Target, the hydrogenase maturation factor HypA from unclassified Elusimicrobiota (possibly a single domain of it): MHELSMAHELFEVITQNAEKNGLTKISKITIKLGKASGIEKDFLRHSLVEHIFPGTIAENAELVFIPEGIILKCRNCGQTITDETSSKCPNCGKEQFDIVSGKDVFVESIEEK

Starting design, a 64-residue minibinder: NHRVIDITTYPFEDARGRRVRLMITRRRDDDGDSGFSANIYYPDGVASFDTEEDVAAELRRILQ

This is the structural model for those sequences.
Amino acid sequence: MHELSMAHELFEVITQNAEKNGLTKISKITIKLGKASGIEKDFLRHSLVEHIFPGTIAENAELVFIPEGIILKCRNCGQTITDETSSKCPNCGKEQFDIVSGKDVFVESIEEK
Amino acid sequence: NHRVIDITTYPFEDARGRRVRLMITRRRDDDGDSGFSANIYYPDGVASFDTEEDVAAELRRILQ
């Protein structure tokens, strides 16, 4: 299950950063969830809250997900494209693109209150 | 005291074609104290940096 694997990766980032900065209890975690990541929000939340957080410094943390939209860049001319329904670059007509936003899942912030 | 840790992640490809991630962490406290750290995640390991100057030097090296 790739949501559980992703949850473990995110938790490593959460705990390493909390420990480095002296946090002993986490009150809020914000995760940026890319629309092209293939990660289902509700399954990821379940993995974190039910399988990972219990007994840890994150046990009672509020978990917030922020969606991240898809941004493409034309490999030929560098045109930025935010409408992923187009198959051709509107500037040069080529069909070669890089995904520059929206394919990953990141921890965006951790709070202690 | 309220503490906020902001994390910004920049995936990119270095000059050798490796897929790497730069993660910048900034702590902000209610009393005005702050902290900085950065990690660069390579396919086979991670490098950690405590200052902006040190991570900038490594970025110059791997993007050359």

The site comprised an exposed target strand, F106 to E112, a neighbouring helix bearing V13, N17, K20 and N21, and nearby loop residues including G22, L23 and K113. The binder's first strand paired with the target strand through backbone hydrogen bonds, while its second strand reached the helix. All structures and effects on binding described here came from a prediction model, not from laboratory measurement. Each mutant was made from, and compared with, the template, meaning the best design up to that point. Substituted positions always belong to the binder.

The first mutant changed R to K at position 27, in the second strand, where the arginine had rested against target N21 and hydrogen-bonded to it. Predicted affinity held steady. The lysine also lay against N21 and bonded to its backbone, although binder I5 lost contact with target L23. Either long, basic side chain seemed able to serve here.

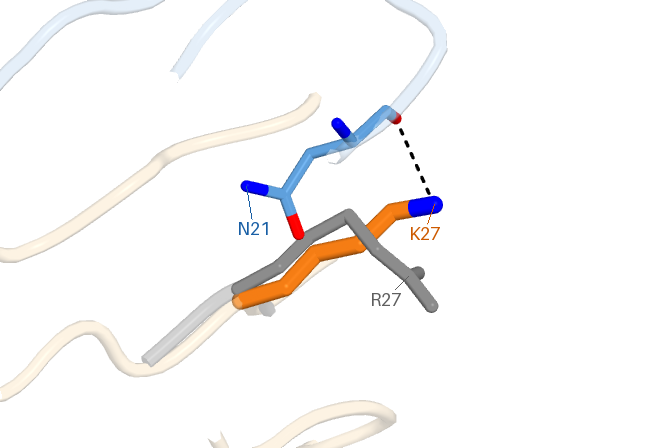
R to K at position 27 beside target N21, with the old side chain in gray, the new one in orange and target residues in blue. Only one of the repeated predictions is pictured each time, with dashes for its possible hydrogen bonds; some don't hold up in repeat predictions, and the text doesn't count them.

Next came I to K at position 5 with R to N at position 19. I5, in the paired strand, had nestled against target N21, L23 and I110, with its backbone bonded to I110, while R19 had sat near the similarly charged target K103. Predicted affinity fell sharply, and the mutant could not be placed reliably on the target. A charge forced among nonpolar side chains at position 5 was a plausible cause, though the two substitutions were not separated.

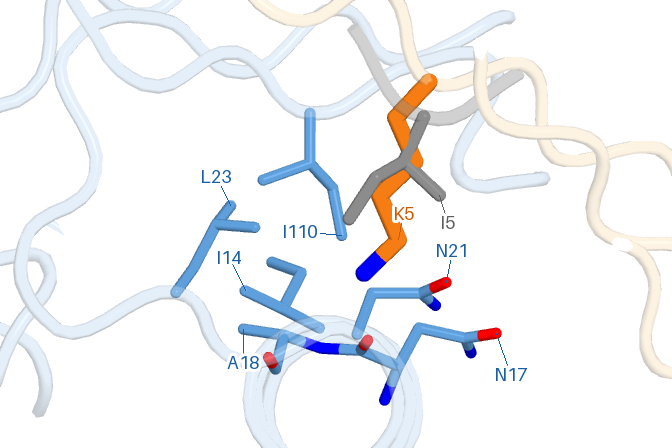
I to K at position 5, laid onto the template's pose, near target N17, N21, L23 and I110.

R to N at position 3 was combined with I to T at position 7. R3 had bonded to the backbone of target N21 and G22, leaned on L23 and paired with E112. I7 had touched target N17, V107 and I110 and paired with E108. There was a large fall in predicted affinity, with no dependable bound structure. Both replacements were shorter and polar, so either could have left a nonpolar surface uncovered.

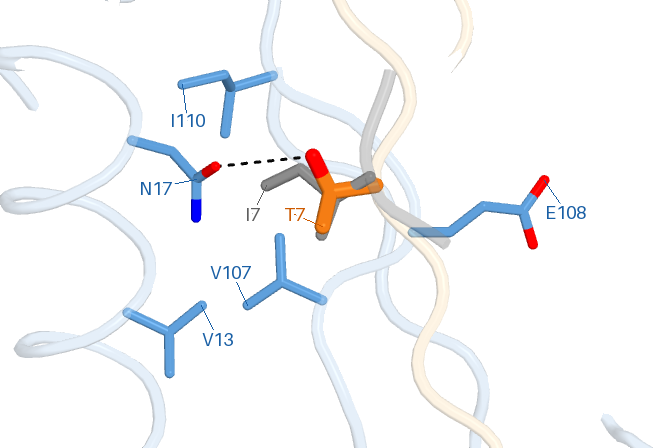
I to T at position 7, with target N17, V107 and I110.

Another mutant carried D to N at position 6 and I to V at position 7. D6 had only grazed target E108 and S109, whereas I7 had lain against N17, V107 and I110. Predicted affinity stayed about level. N6 remained peripheral, and V7 kept target V107 and the backbone bond to E108 but no longer reached N17 or I110. A smaller side chain was apparently acceptable when still nonpolar and beta-branched, a shape that suits strands.

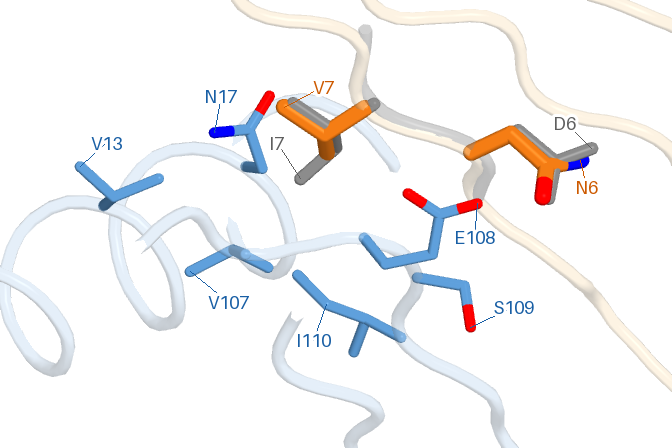
I to V at position 7 and D to N at position 6, with target V107, E108, S109 and I110.

H to Q at position 2 was paired with T to W at position 9. H2, in the N-terminal loop, had hydrogen-bonded to target E111 and touched K113, and T9 had rested on F106. The pair made little difference to predicted affinity. Q2 preserved the histidine's contacts. W9 kept F106, reached target V13 and bonded to the backbone of V107, but binder P11 came away from F106, perhaps offsetting the gain.

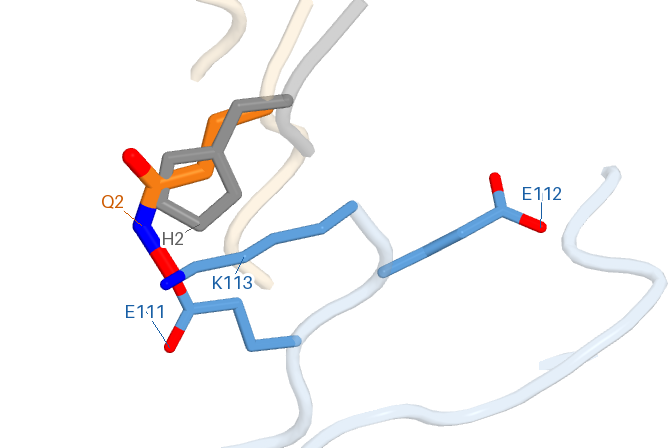
H to Q at position 2, with target E111, E112 and K113.

R to K at position 3 came with M to L at position 23. R3 had bonded to the backbone of target N21 and G22, while binder M23, in the second strand, had brushed target V13 and N17. Predicted affinity was essentially unchanged. K3 gave up those bonds but retained target L23 and the pairing with E112. The new leucine settled against target V13, and binder Y41 bonded to target Q16. The arginine's side-chain bonds were therefore either dispensable or compensated.

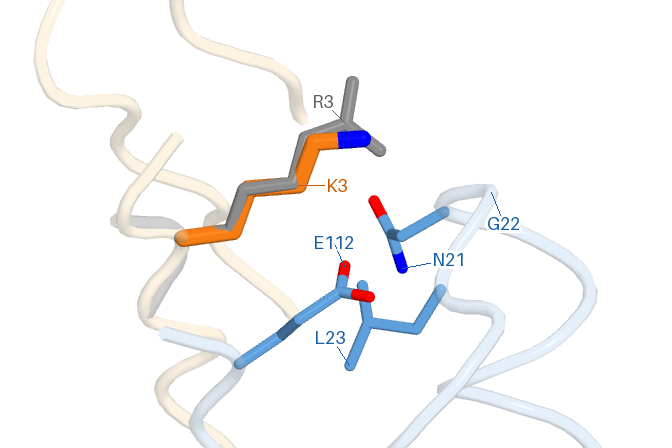
R to K at position 3, with target N21, G22, L23 and E112.

H to R at position 2 replaced the histidine that had bonded to target E111 and touched K113. No real shift in predicted affinity followed. The arginine lay along E111 and formed a salt bridge with it, but left K113. Exposed charge pairs often gain little over their interactions with water, which may have applied here.

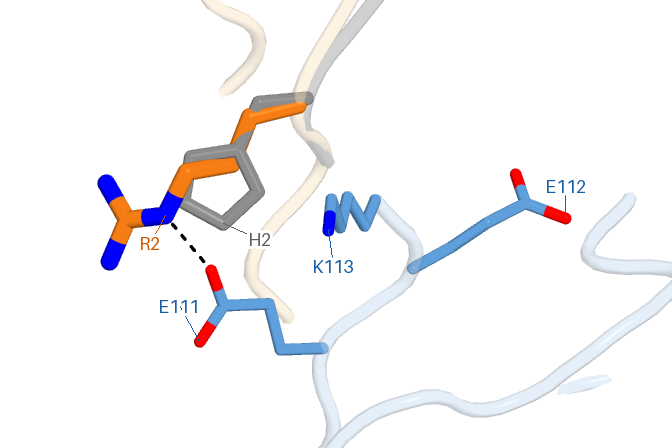
H to R at position 2, with target E111, E112 and K113.

N to Q at position 1 altered the chain's tip, which had scarcely met target E112. Predicted affinity remained where it was. The glutamine merely skimmed E112 and K113, consistent with a position on the fringe of the interface.

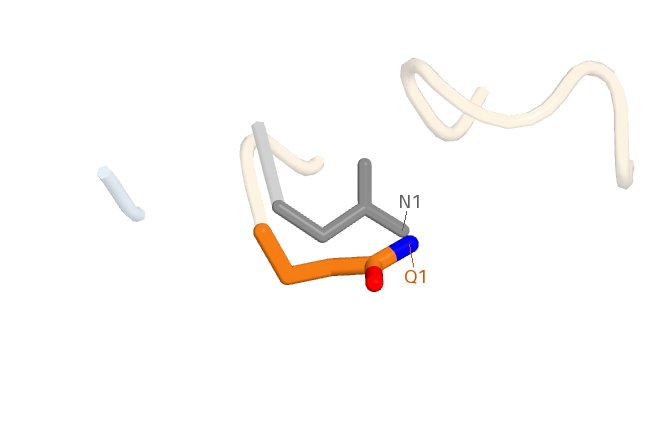
N to Q at position 1, with no target residue close enough to be drawn.

V to E at position 4 accompanied I to N at position 7. V4 had leaned on target E111, and I7 on N17, V107 and I110. Predicted affinity fell steeply, and no convincing complex emerged. Both substitutions were suspect: glutamate would face a like charge, while asparagine would bring a polar group and poor strand preference to a largely nonpolar patch.

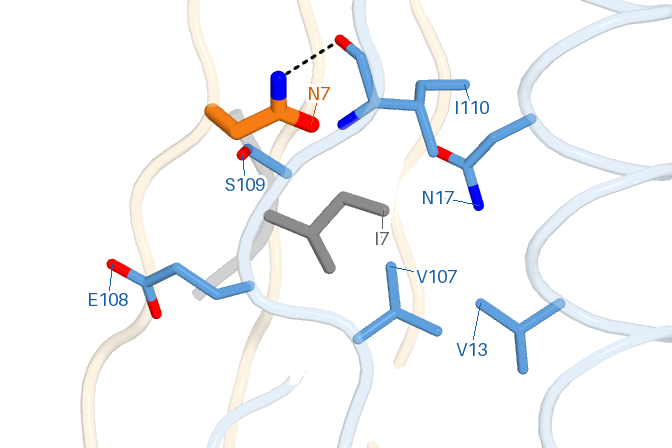
I to N at position 7, with target N17, V107 and I110.

T to V at position 9 exchanged the threonine resting on target F106 for a nonpolar residue of similar shape. The model returned much the same predicted affinity. V9 made no consistent target contact, binder P11 also left F106, and binder R19 no longer sat near target K103. The F106 contacts may have been modest contributors, or their loss balanced by reduced repulsion.

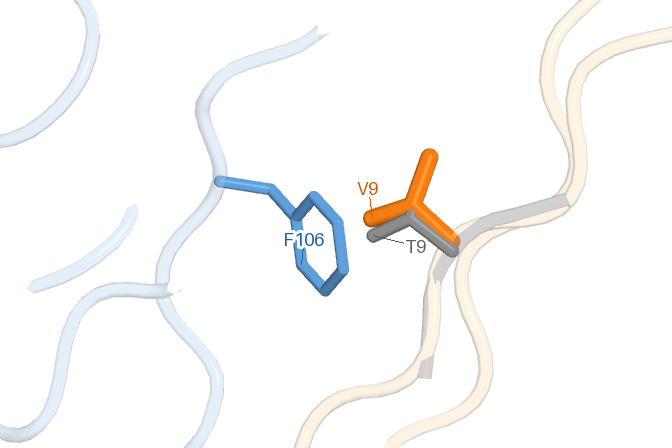
T to V at position 9, with target F106.

I to L at position 5 reshaped the side chain lying against target N21, L23 and I110. Predicted affinity rose, and this mutant became the template. The leucine kept those contacts and the backbone bond to I110, and also reached target N17. Branching farther from the backbone probably let it fill the space between helix and strand more closely. As a lone substitution, it could be credited with the gain.

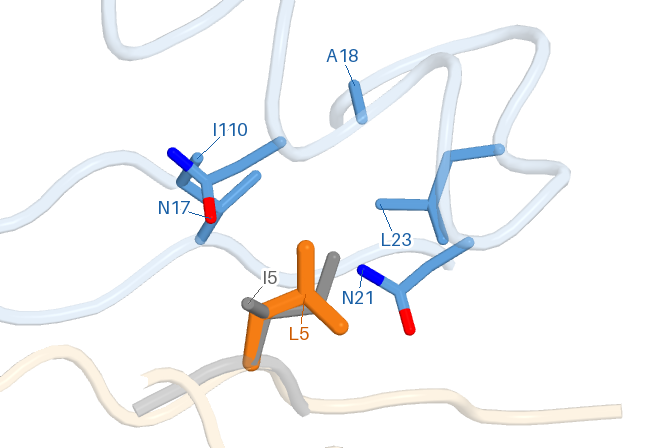
I to L at position 5, among target N17, A18, N21, L23 and I110.

N to D at position 39 put a charge in the third strand, where the asparagine had made no lasting target contact. Predicted affinity hardly moved. D39 formed a salt bridge with target K20 and binder Y41 bonded to target Q16, but binder D50 lost its own bridge to K20. The lysine seemed simply to have changed partners.

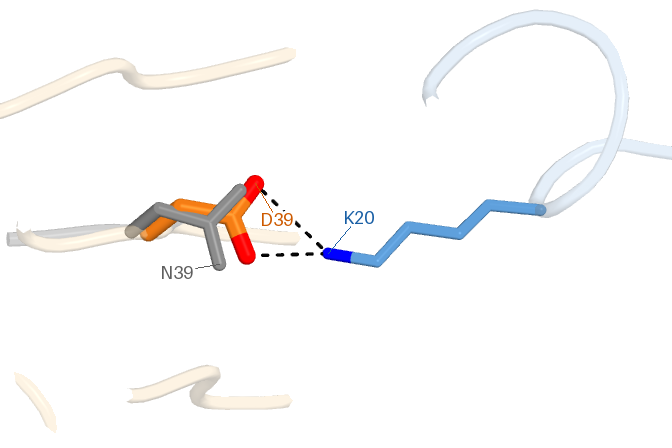
N to D at position 39, with target K20.

D to K at position 6 was made with T to V at position 25. D6 had grazed target E108 and S109, and T25, in the second strand, had hydrogen-bonded to target N17. This time predicted affinity rose, and both substitutions entered the template. K6 and V25 touched the target only lightly, while binder I7 left target N17 and binder M23 lost contact with V13. The contacts did not explain the gain. Reversing a negative charge near target E108 could have helped, as could valine's strand preference, but neither was tested alone.

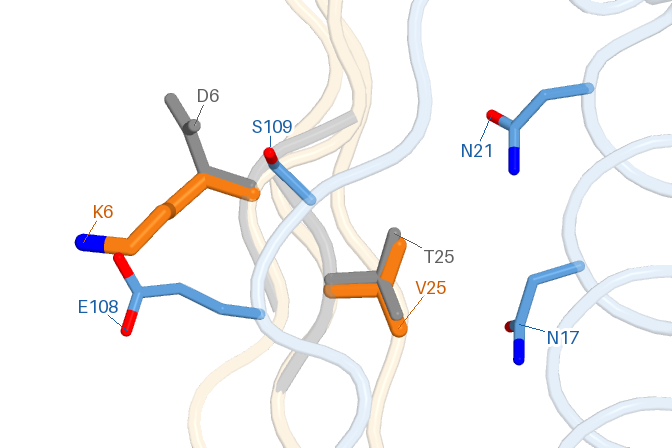
T to V at position 25 and D to K at position 6, with target N17, N21, E108 and S109.

T to E at position 8 went with P to I at position 11, both in the first strand. T8 had lacked a regular target contact, and P11 had rested on target F106. A rise in predicted affinity made this mutant the template. E8 stayed clear of the target and I11 still lay on F106, so the contacts offered no clear explanation. Replacing proline, which lacks a backbone NH and fits strands poorly, may have steadied the strand, though E8 could also have contributed.

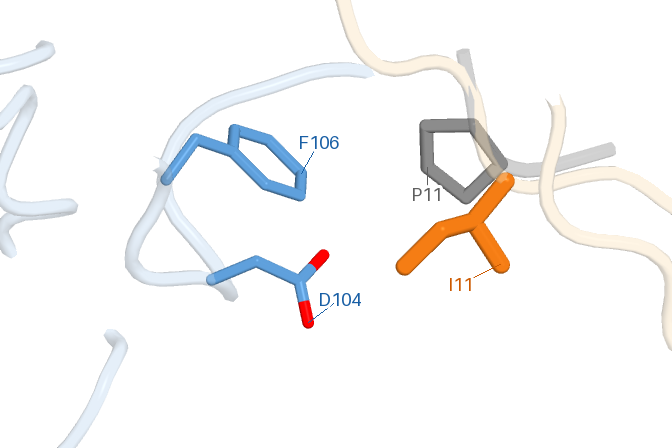
P to I at position 11, with target D104 and F106.

L to R at position 5 was joined by K to R at position 6. L5 had sat among target N17, N21, L23 and I110, with K6 just brushing E108 and S109. Predicted affinity fell heavily, and the model found no trustworthy binding arrangement. Since the substitution at position 6 was conservative and peripheral, a bulky charge in the leucine's place was the likelier cause.

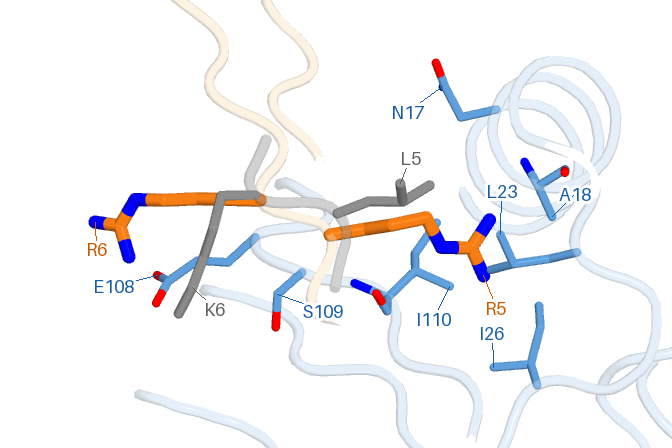
L to R at position 5 and K to R at position 6, laid onto the template's pose, with target N17, L23, E108 and I110.

H to E at position 2 was combined with R to K at position 27. H2 had bonded to target E111 and touched K113, and R27 had bonded to N21. Predicted affinity fell. E2 kept K113 but faced the negative E111 without a hydrogen bond, K27 bonded to the N21 backbone, and binder R3 lost its bond to that backbone. K27 had been neutral in an earlier template, which pointed to repulsion at position 2.

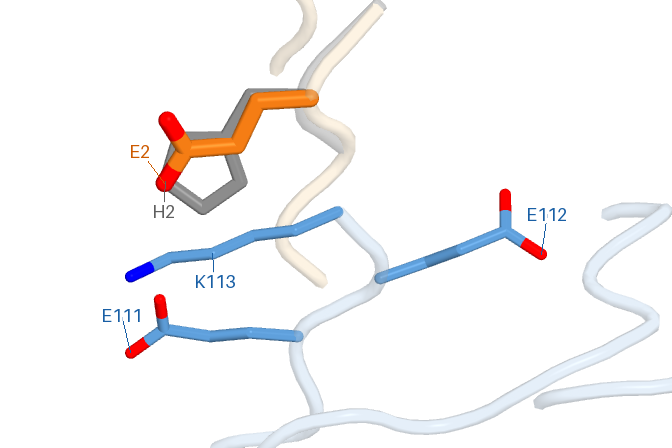
H to E at position 2, with target E111, E112 and K113.

L to S at position 5 came with M to N at position 23. L5 had filled the space by target N17, N21, L23 and I110, while binder M23 had lightly touched V13 and N17. The fall in predicted affinity was large, and the bound position became uncertain. Serine probably left the leucine's space unfilled, although asparagine could also have weakened the second strand.

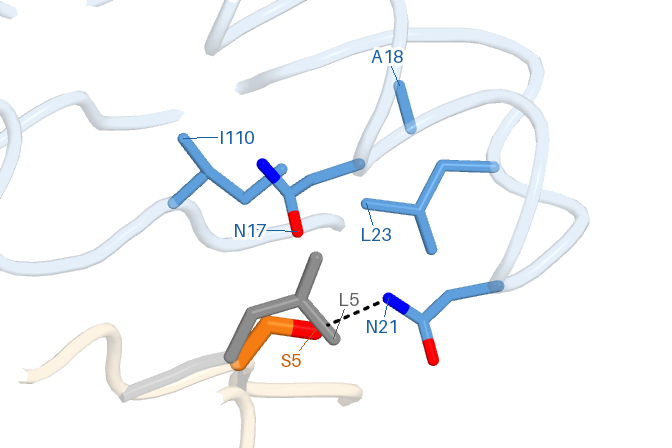
L to S at position 5, with target N17, N21, L23 and I110.

I to M at position 7 was paired with R to Q at position 27. I7 had lain against target V107, E108 and I110, and R27 had touched and bonded to N21. Predicted affinity fell a long way. M7 reached N17, V107 and I110 and kept the backbone bond to E108, while Q27 touched N21 without bonding. Binder I11 gained a contact and R19 a salt bridge with target D104, to no net benefit. The lost N21 bond and methionine's flexibility were both possible costs.

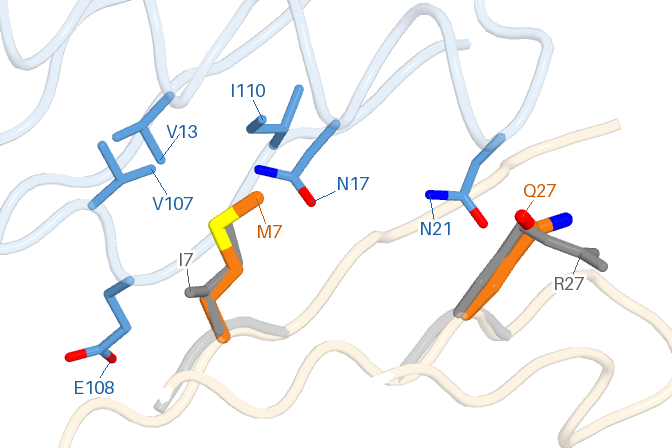
I to M at position 7 and R to Q at position 27, with target N17, N21, V107 and I110.

R to Q at position 3 was made alongside I to M at position 7. R3 had bonded to the backbone of target N21 and G22 and leaned on L23, and I7 had touched V107, E108 and I110. Predicted affinity fell. Q3 retained only the backbone pairing with E112, and M7 again reached N17, V107 and I110. Losing the L23 contact may have mattered, since the tolerated lysine had kept it. Methionine was also suspect, as both mutants containing it declined, but it was never isolated.

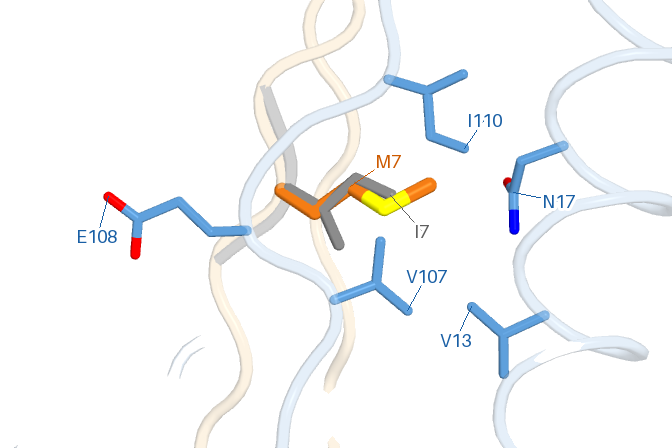
I to M at position 7, with target N17, V107, E108 and I110.

The best design overall carried I to L at position 5, D to K at position 6, T to E at position 8, P to I at position 11 and T to V at position 25. Its predicted affinity was far above that of the starting design, and its interface was modelled with confidence.

Final design: NHRVLKIETYIFEDARGRRVRLMIVRRRDDDGDSGFSANIYYPDGVASFDTEEDVAAELRRILQ

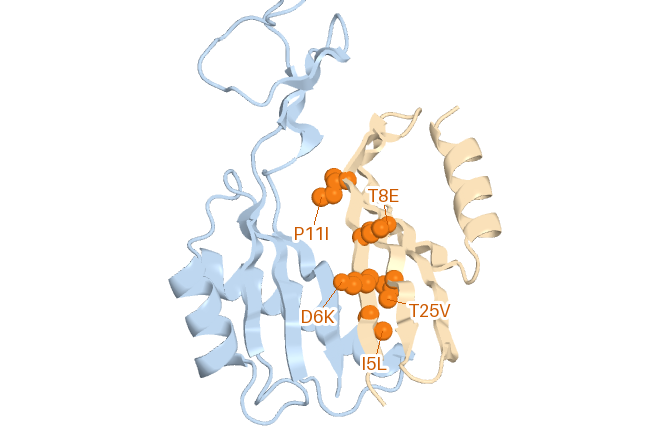
The whole final complex, with the target in pale blue, the binder in pale orange and the side chains that differ from the start as orange spheres.

The predictions favored a binder strand whose positions 3, 5 and 7 paired with the backbone of target E112, I110 and E108. Position 5 did best with leucine, set among target N17, N21, L23 and I110. Position 7 suited a beta-branched nonpolar residue, isoleucine or valine, against V107. Around this core, the model accepted arginine or lysine at position 3, over target L23, and at position 27, bonding to N21. Histidine, glutamine and arginine all served at position 2 beside E111. K6 with V25, and E8 with I11, were favored as pairs, while added peripheral salt bridges brought no evident gain.

The predictions argued against charged or polar residues at position 5, small polar residues at position 7, and acidic residues at positions 2 and 4 facing target E111. They also cast doubt on methionine at position 7 and on shorter, uncharged side chains at positions 3 and 27. Each of these warnings came from mutants with two substitutions, so the blame assigned to any one residue remained an inference.